# Mutating a minibinder against a CdiI immunity protein domain-containing protein

Target sequence: MPITNQQVTEHAFLQPLYEDAYFPDHLLDEGRAILHRLCERIEAEKPSDLAALYVLSHAATEEFNALEEKLEAAGSEIETVAREEIAEDFWFLATAYGFADVDVEEMIEPRNW

Starting binder: SKNRRLFVSIADDIEDYLKEKINELGEKEGFSPKTTDFLFRAVLKIAIAILKFIFKILGLDDR

Here is the predicted structure of the unmutated complex.
């Protein structure tokens, strides 16, 4: 089901990383897809509290763990710059869905990056 | 490239240093963990922007 939140549909997830040749565009596209799917799940499942939101964000974080392996195979990695951009976009989407009290570190707690 | 690896190394060291020092500040000033994390991310974002600019003016950025 397509994303309906206007704030999310207008947001260019991970855009600053596309300006850096260190990150292959096609792998950044996969990262965007992870974040878009997380937004779709939030709209479909309508988590009622932070604990329910974190179940969804942890699943997306595990997808980023798999993406990290692909990045490493391509001579890249989720390093300081990418880590901060990803964390910021997790924060962004959570607040766009009304979770202004979210803990970003909890959202991405199961990361290995 | 050698320059990108240098950038990554410096950026990772900056992140580690700032995490430590901002956490120490937050404990000393009595900031909540959420406030401390916000400050860390804000300062880190600025530091990385400065590092990128420095690499650009020194001709060390990979294109």
């Amino acid at each position: 089901m397509p994303i309906t939140n206007q704030q999310v549909t207008e947001h260019a997830f991970l855009q600053p990383l596309y300006e850096d040749a260190y990150f292959p565009d096609h792998l950044l596209d996969e990262g965007r897809a992870i974040l878009h799917r997380l937004c779709e799940r939030i709209e479909a499942e309508k988590p009622s509290d932070l604990a329910a939101l974190y179940v969804l964000s942890h699943a997306a974080t595990e997808e980023f763990n798999a993406l990290e392996e692909k990045l490493e195979a391509a001579g890249s990695e989720i390093e300081t710059v990418a880590r901060e951009e990803i964390a910021e976009d997790f924060w962004f989407l959570a607040t766009a869905y009304g979770f202004a009290d979210v803990d970003v570190e909890e959202m991405i707690e199961p990361r290995n990056w | 490239s050698k320059n990108r690896r240098l950038f990554v190394s410096i950026a990772d060291d900056i992140e580690d240093y700032l995490k430590e020092k901002i956490n120490e500040l937050g404990e000393k000033e009595g900031f909540s963990p959420k406030t401390t994390d916000f400050l860390f991310r804000a300062v880190l974002k600025i530091a990385i922007a400065i590092l990128k600019f420095i690499f650009k003016i020194l001709g060390l950025d990979d294109r």

Every structure and every effect on binding described here was computed, not measured in an experiment.

## p.Ala11Asp, p.Asp12Lys and p.Asp37Thr

This mutant was likely a setback. It rearranged charges on the binder's first helix and removed an acid from the second. Neither it nor the starting design could be placed reliably on the target, so contacts could not explain the result.

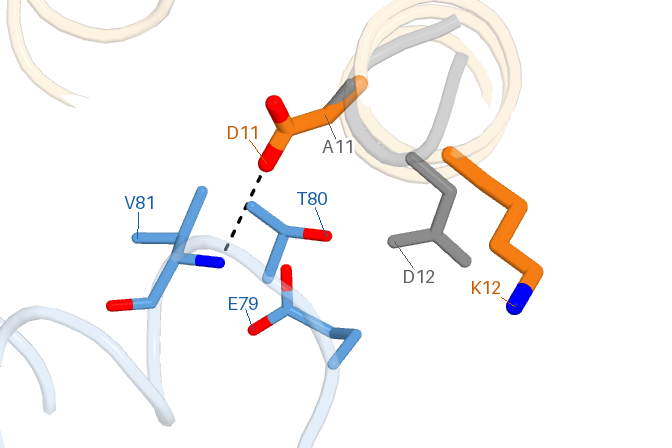
Binder mutations p.Ala11Asp and p.Asp12Lys, with old side chains gray, new ones orange, and target Glu79, Thr80 and Val81 blue. Throughout, dashed lines are the polar contacts of just the one model drawn; the description keeps to bonds found in a majority of the models.

## p.Arg4Met, p.Val8Leu and p.Asp12His

Here was the call for this trio: predicted binding was down. Removing two charges and enlarging a hydrophobic side chain on the first helix left the binder's placement unresolved.

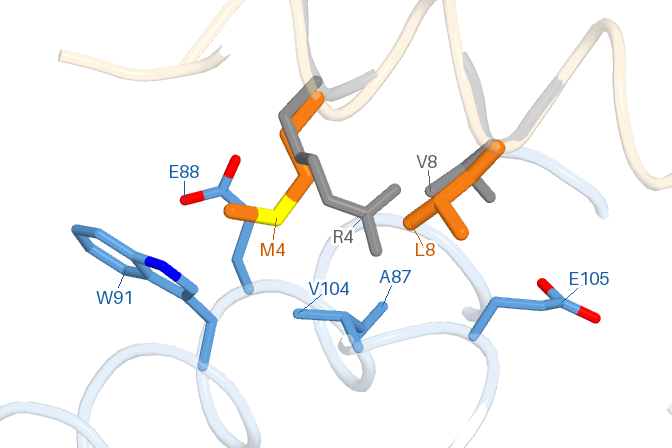
Mutations p.Arg4Met and p.Val8Leu with target Glu88, Trp91 and Val104, the old binder overlaid on the new pose.

## p.Arg4Leu and p.Ala11His

Given these mutations, the binder was expected to hold the target less well than the running best, still the starting design. Its first helix lost a positive charge and gained a ring, again without a dependable binding mode.

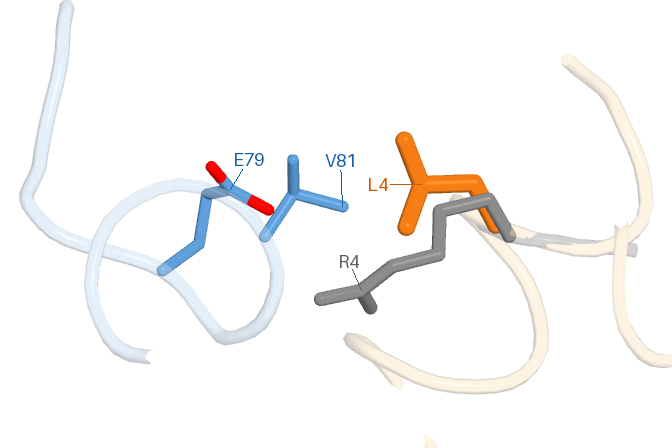
Mutation p.Arg4Leu with target Glu79 and Val81, the old binder overlaid on the new pose.

## p.Arg41Val, p.Leu44Tyr and p.Lys52Leu

This combination was likely a step backward. It made the second helix less positive and more hydrophobic, but produced no trustworthy contacts to interpret. The starting design stayed.

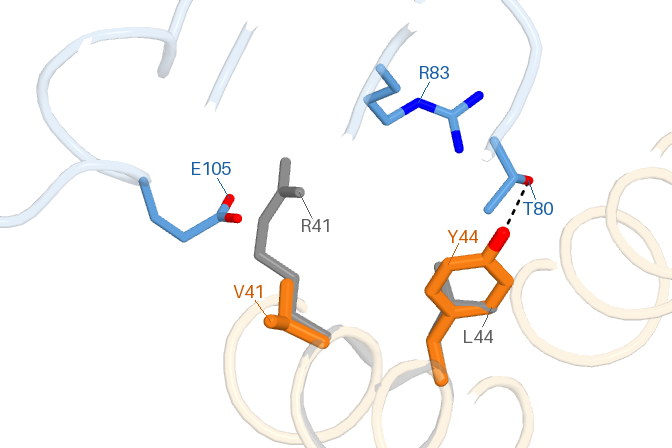
Mutations p.Arg41Val and p.Leu44Tyr with target Thr80, Arg83 and Glu105, the old binder overlaid on the new pose.

## p.Glu15Tyr and p.Lys19Arg

The call for this pair: predicted binding was sharply up. The binder now took a well-defined position. On its first helix, Tyr15 rested against target Thr80 and Arg83 and hydrogen-bonded to target Arg111. Binder Arg19 formed a salt bridge with target Glu105, despite lying near the positive Arg111.

Arginine's long reach and broad charged tip may have suited that acid, though the two mutations' effects could not be separated. This mutant became the running best.

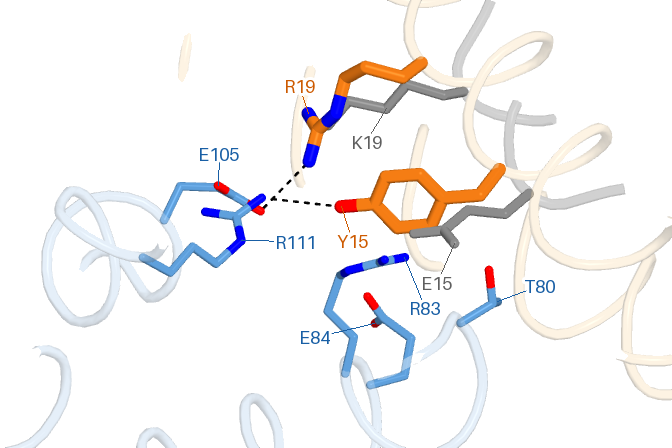
Mutations p.Glu15Tyr and p.Lys19Arg with target Thr80, Arg83, Glu105 and Arg111.

## p.Arg4Trp and p.Val8Thr

With these changes, the mutant was expected to fall far short of the running best. Binder Arg4 had paired with target Asp20 and leaned on Tyr22, while binder Val8 had touched target Tyr22 and Glu79. Tryptophan cannot form a salt bridge and threonine is more polar than valine, which may explain why the binder lost its clear placement.

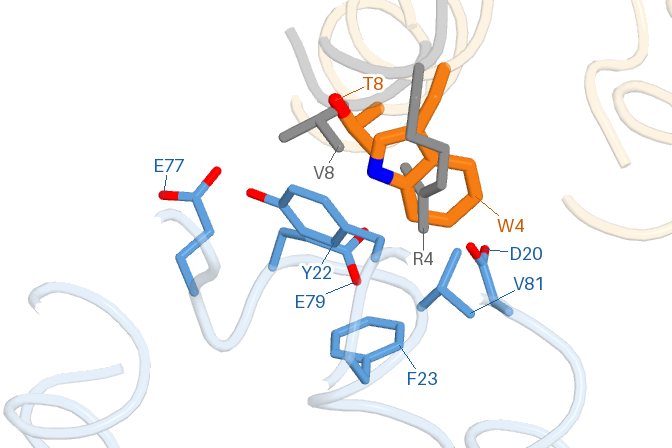
Mutations p.Arg4Trp and p.Val8Thr with target Asp20, Tyr22 and Glu79.

## p.Lys52Met

This mutation was likely a large improvement. On the binder's second helix, Lys52 had made no lasting contact, and Met52 only grazed target Val81. An uncharged, greasy side chain plausibly made a better neighbor for valine, although so light a touch hardly explained the size of the gain. Met52 was carried forward.

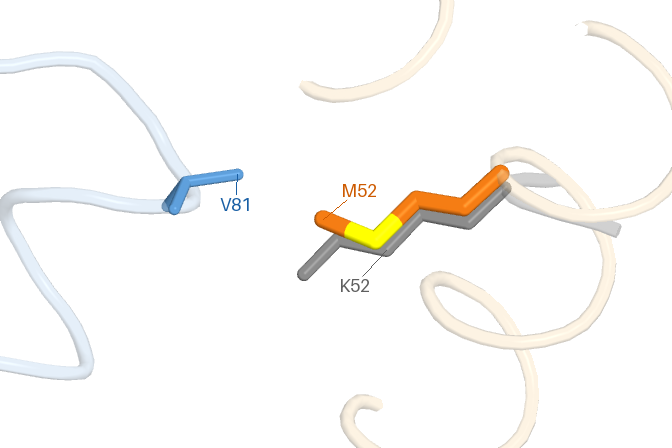
Mutation p.Lys52Met with target Val81.

## p.Tyr15Glu, p.Arg41His and p.Arg63Gln

Here the call was that predicted binding went up. The binder's restored Glu15 formed a salt bridge with target Arg83 and a hydrogen bond with Thr80, so tyrosine was evidently dispensable. On the second helix, His41 replaced arginine's salt bridges to target Glu84 and Glu105 with hydrogen bonds, and nestled against target Val104. At the binder's tail, Gln63 gave up a salt bridge to target Asp20.

Elsewhere, binder Asp12 gained a backbone hydrogen bond to target Thr80, and binder Lys45 paired with target Glu85. No mutation could take sole credit, and all three entered the running best.

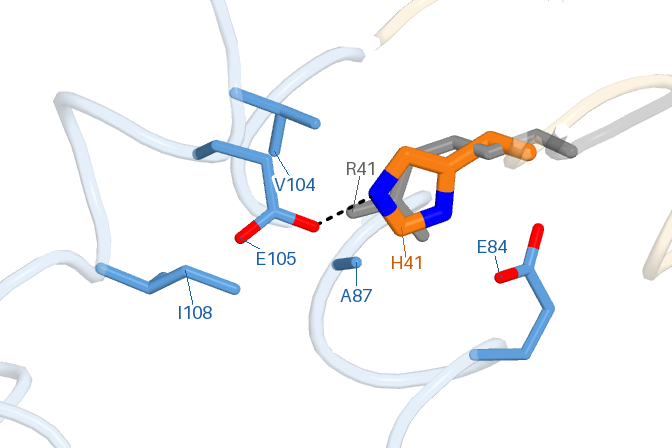
Mutation p.Arg41His with target Glu84, Val104 and Glu105.

## p.Arg5Lys, p.Lys34Tyr and p.Ile48Val

Given this set, the mutant was expected to bind much more weakly than the running best. Binder Lys5 kept arginine's charge but lost its hydrogen bonds to target Tyr22 and the Gly75 backbone. Binder Tyr34 lay along the target's Asp101 loop without lysine's hydrogen bond to that backbone. The shorter Val48 merely brushed target Thr80 and Val81, where isoleucine had sat snugly. Any of these losses could have mattered.

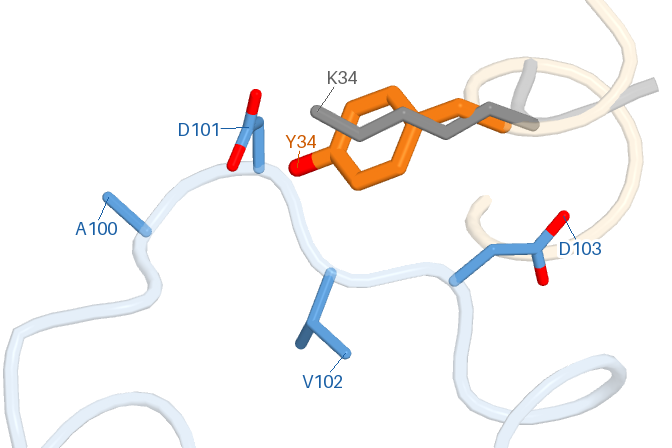
Mutation p.Lys34Tyr with target Asp101, Val102 and Asp103.

## p.Arg5Glu, p.Lys34Ile and p.His41Lys

These mutations were likely a major setback. All three original side chains had made hydrogen bonds: binder Arg5 to target Tyr22 and Gly75, Lys34 to target Asp101, and His41 to target Glu84 and Glu105. No reliable complex emerged, perhaps because both helices lost anchors at once.

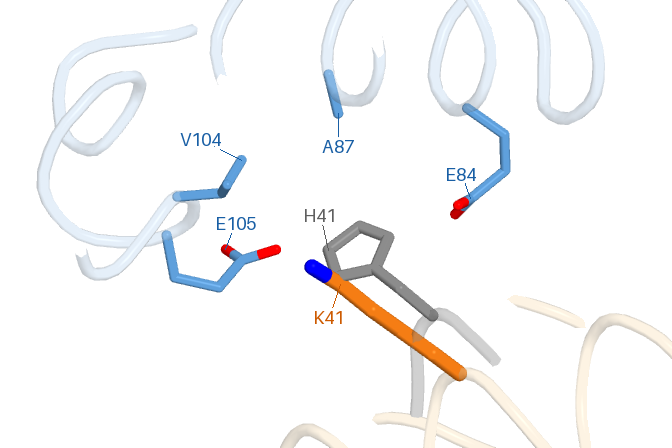
Mutation p.His41Lys with target Glu84, Val104 and Glu105.

## p.Ala11Asn

The call for this mutation: modelled binding was down. Binder Asn11 still touched target Thr80, but the backbone hydrogen bonds from binder positions 11 and 12 to that threonine disappeared, as did binder Val8's contact with target Tyr22. Alanine's small size probably let the helix approach more closely, and it was retained.

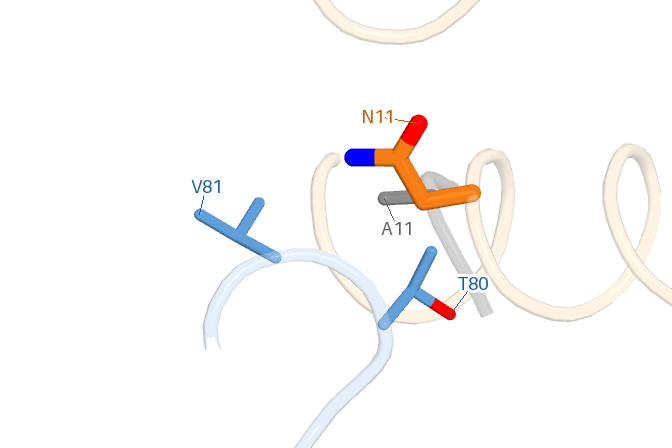
Mutation p.Ala11Asn with target Thr80 and Val81.

## p.Arg5Phe, p.Val8Tyr and p.Asp12Gln

With this trio, binding was expected to trail the running best by a wide margin. Binder Asp12 had sat near the like charges of target Glu77 and Glu79, but had also hydrogen-bonded to target Thr80. Any relief from neutralizing it may have been outweighed by disturbing those bonds or crowding target Tyr22 with rings. The mutant's placement was too uncertain to tell.

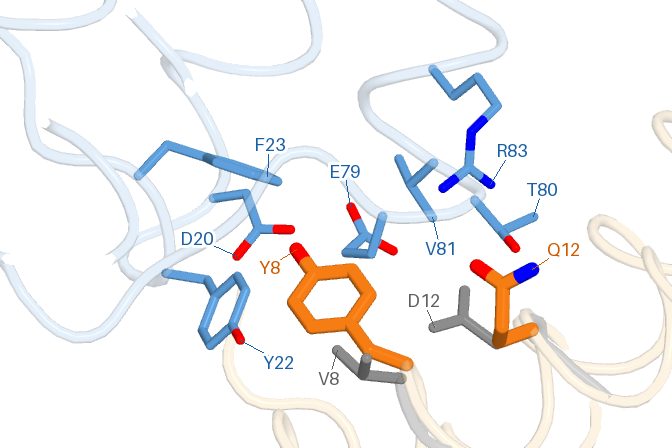
Mutations p.Asp12Gln and p.Val8Tyr with target Tyr22, Glu79 and Thr80, the mutant overlaid on the earlier pose.

## p.Arg4Gly, p.Arg19Glu and p.Phe40Glu

This mutant was likely a severe setback, and it had no settled position. It removed the arginines that had paired with target Asp20 and Glu105. Binder Phe40 had also skimmed Glu105, so both new glutamates probably faced repulsion, while glycine may have loosened the first helix.

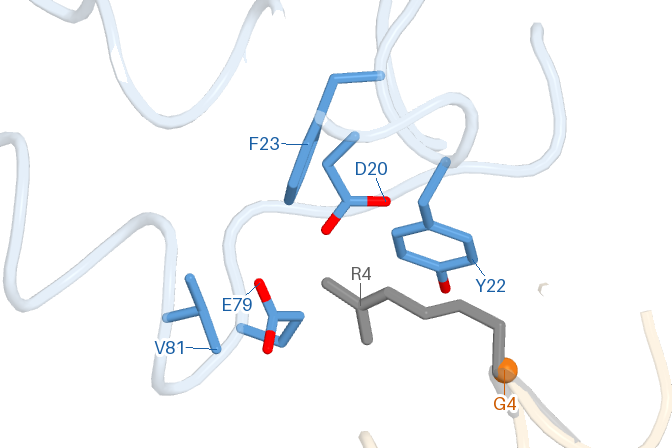
Mutation p.Arg4Gly with target Asp20 and Tyr22, the mutant overlaid on the earlier pose.

## p.Arg4Tyr, p.Ala11Asn and p.Asp37Arg

Here was the call for these three: predicted binding was far down. Arginine at binder position 37 might have complemented target Asp103 and Glu105, but it arrived with the loss of binder Arg4's charge and with an asparagine already unfavorable alone. Without a credible docked structure, its own effect remained unknown.

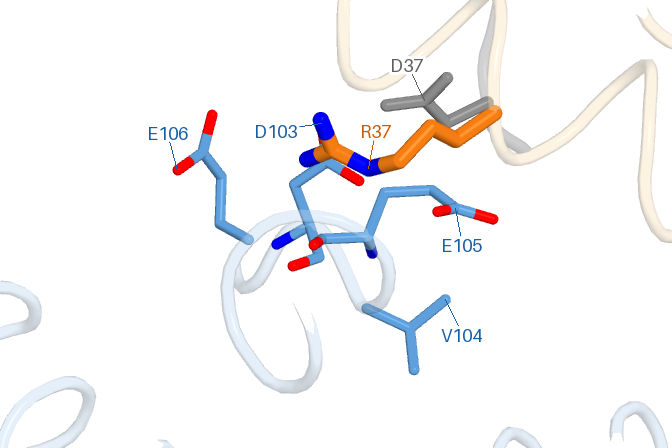
Mutation p.Asp37Arg with target Asp103 and Glu105, the mutant overlaid on the earlier pose.

## p.Arg4Ile, p.Asp37Lys and p.His41Trp

Given these mutations, the binder was expected to fall well below the running best. Isoleucine could not pair with target Asp20, and tryptophan may have been too bulky for histidine's place beside target Glu84 and Glu105. Despite a positive charge at binder position 37, the binding mode was again unclear.

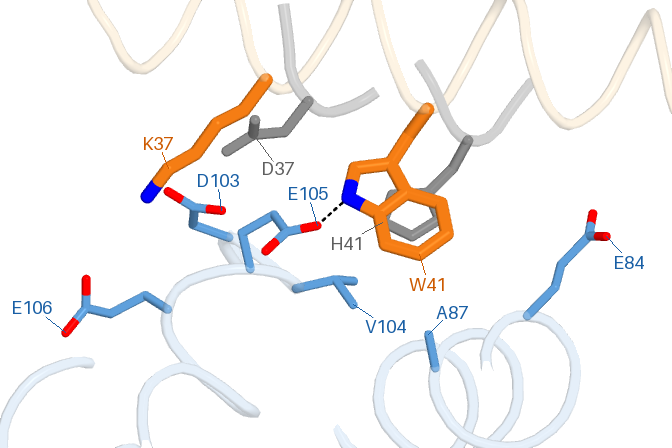
Mutations p.His41Trp and p.Asp37Lys with target Glu84, Asp103 and Glu105.

## p.Phe7Tyr and p.Lys56Arg

This pair was likely a setback. Binder Tyr7 met target Val81 as phenylalanine had, and position 56 made no consistent contact either way. However, binder Val8 lost touch with target Tyr22, and binder Ala11 and Asp12 lost their backbone hydrogen bonds to target Thr80. The added hydroxyl may have nudged the first helix, though it was not tested alone.

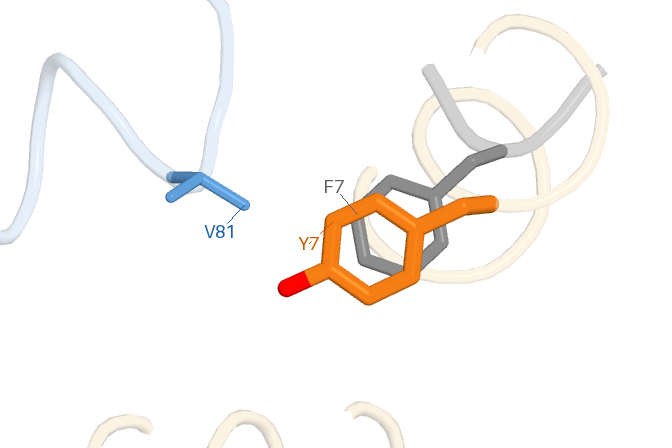
Mutation p.Phe7Tyr with target Val81.

## The overall best: p.Lys19Arg, p.Arg41His, p.Lys52Met and p.Arg63Gln

The eighth mutant finished on top, with a confidently modelled interface and far better predicted binding than the start.

Its sequence: SKNRRLFVSIADDIEDYLREKINELGEKEGFSPKTTDFLFHAVLKIAIAILMFIFKILGLDDQ

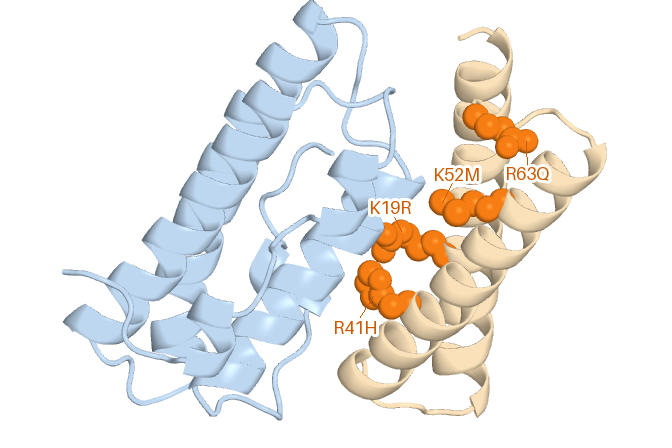
The final complex, with the target pale blue, the binder pale orange and side chains that differ from the start as orange spheres.

## What this target wants

The predictions favored a close fit around target Thr80 and Val81. On the binder, that meant a small Ala11, hydrogen bonding from Asp12, and hydrophobic side chains at Phe7, Val8, Leu44, Ile48 and Met52. Only positions 11 and 52 were tested alone, so the other preferences are less certain.

Around that center, they favored positive partners for the target's acids: binder Arg4 for Asp20, Arg19 for Glu105, and Lys45 for Glu85 and Glu88. Binder Glu15 answered target Arg83. Hydrogen bonds completed the interface, from binder Arg5 to target Tyr22 and Gly75, Lys34 to the target's Asp101 backbone, and His41 to target Glu84 and Glu105.

The predictions argued against asparagine at binder position 11 and lysine at 52. They also disfavored combinations that replaced binder Arg4 or Arg5, shortened Ile48, or added acids near target Glu105.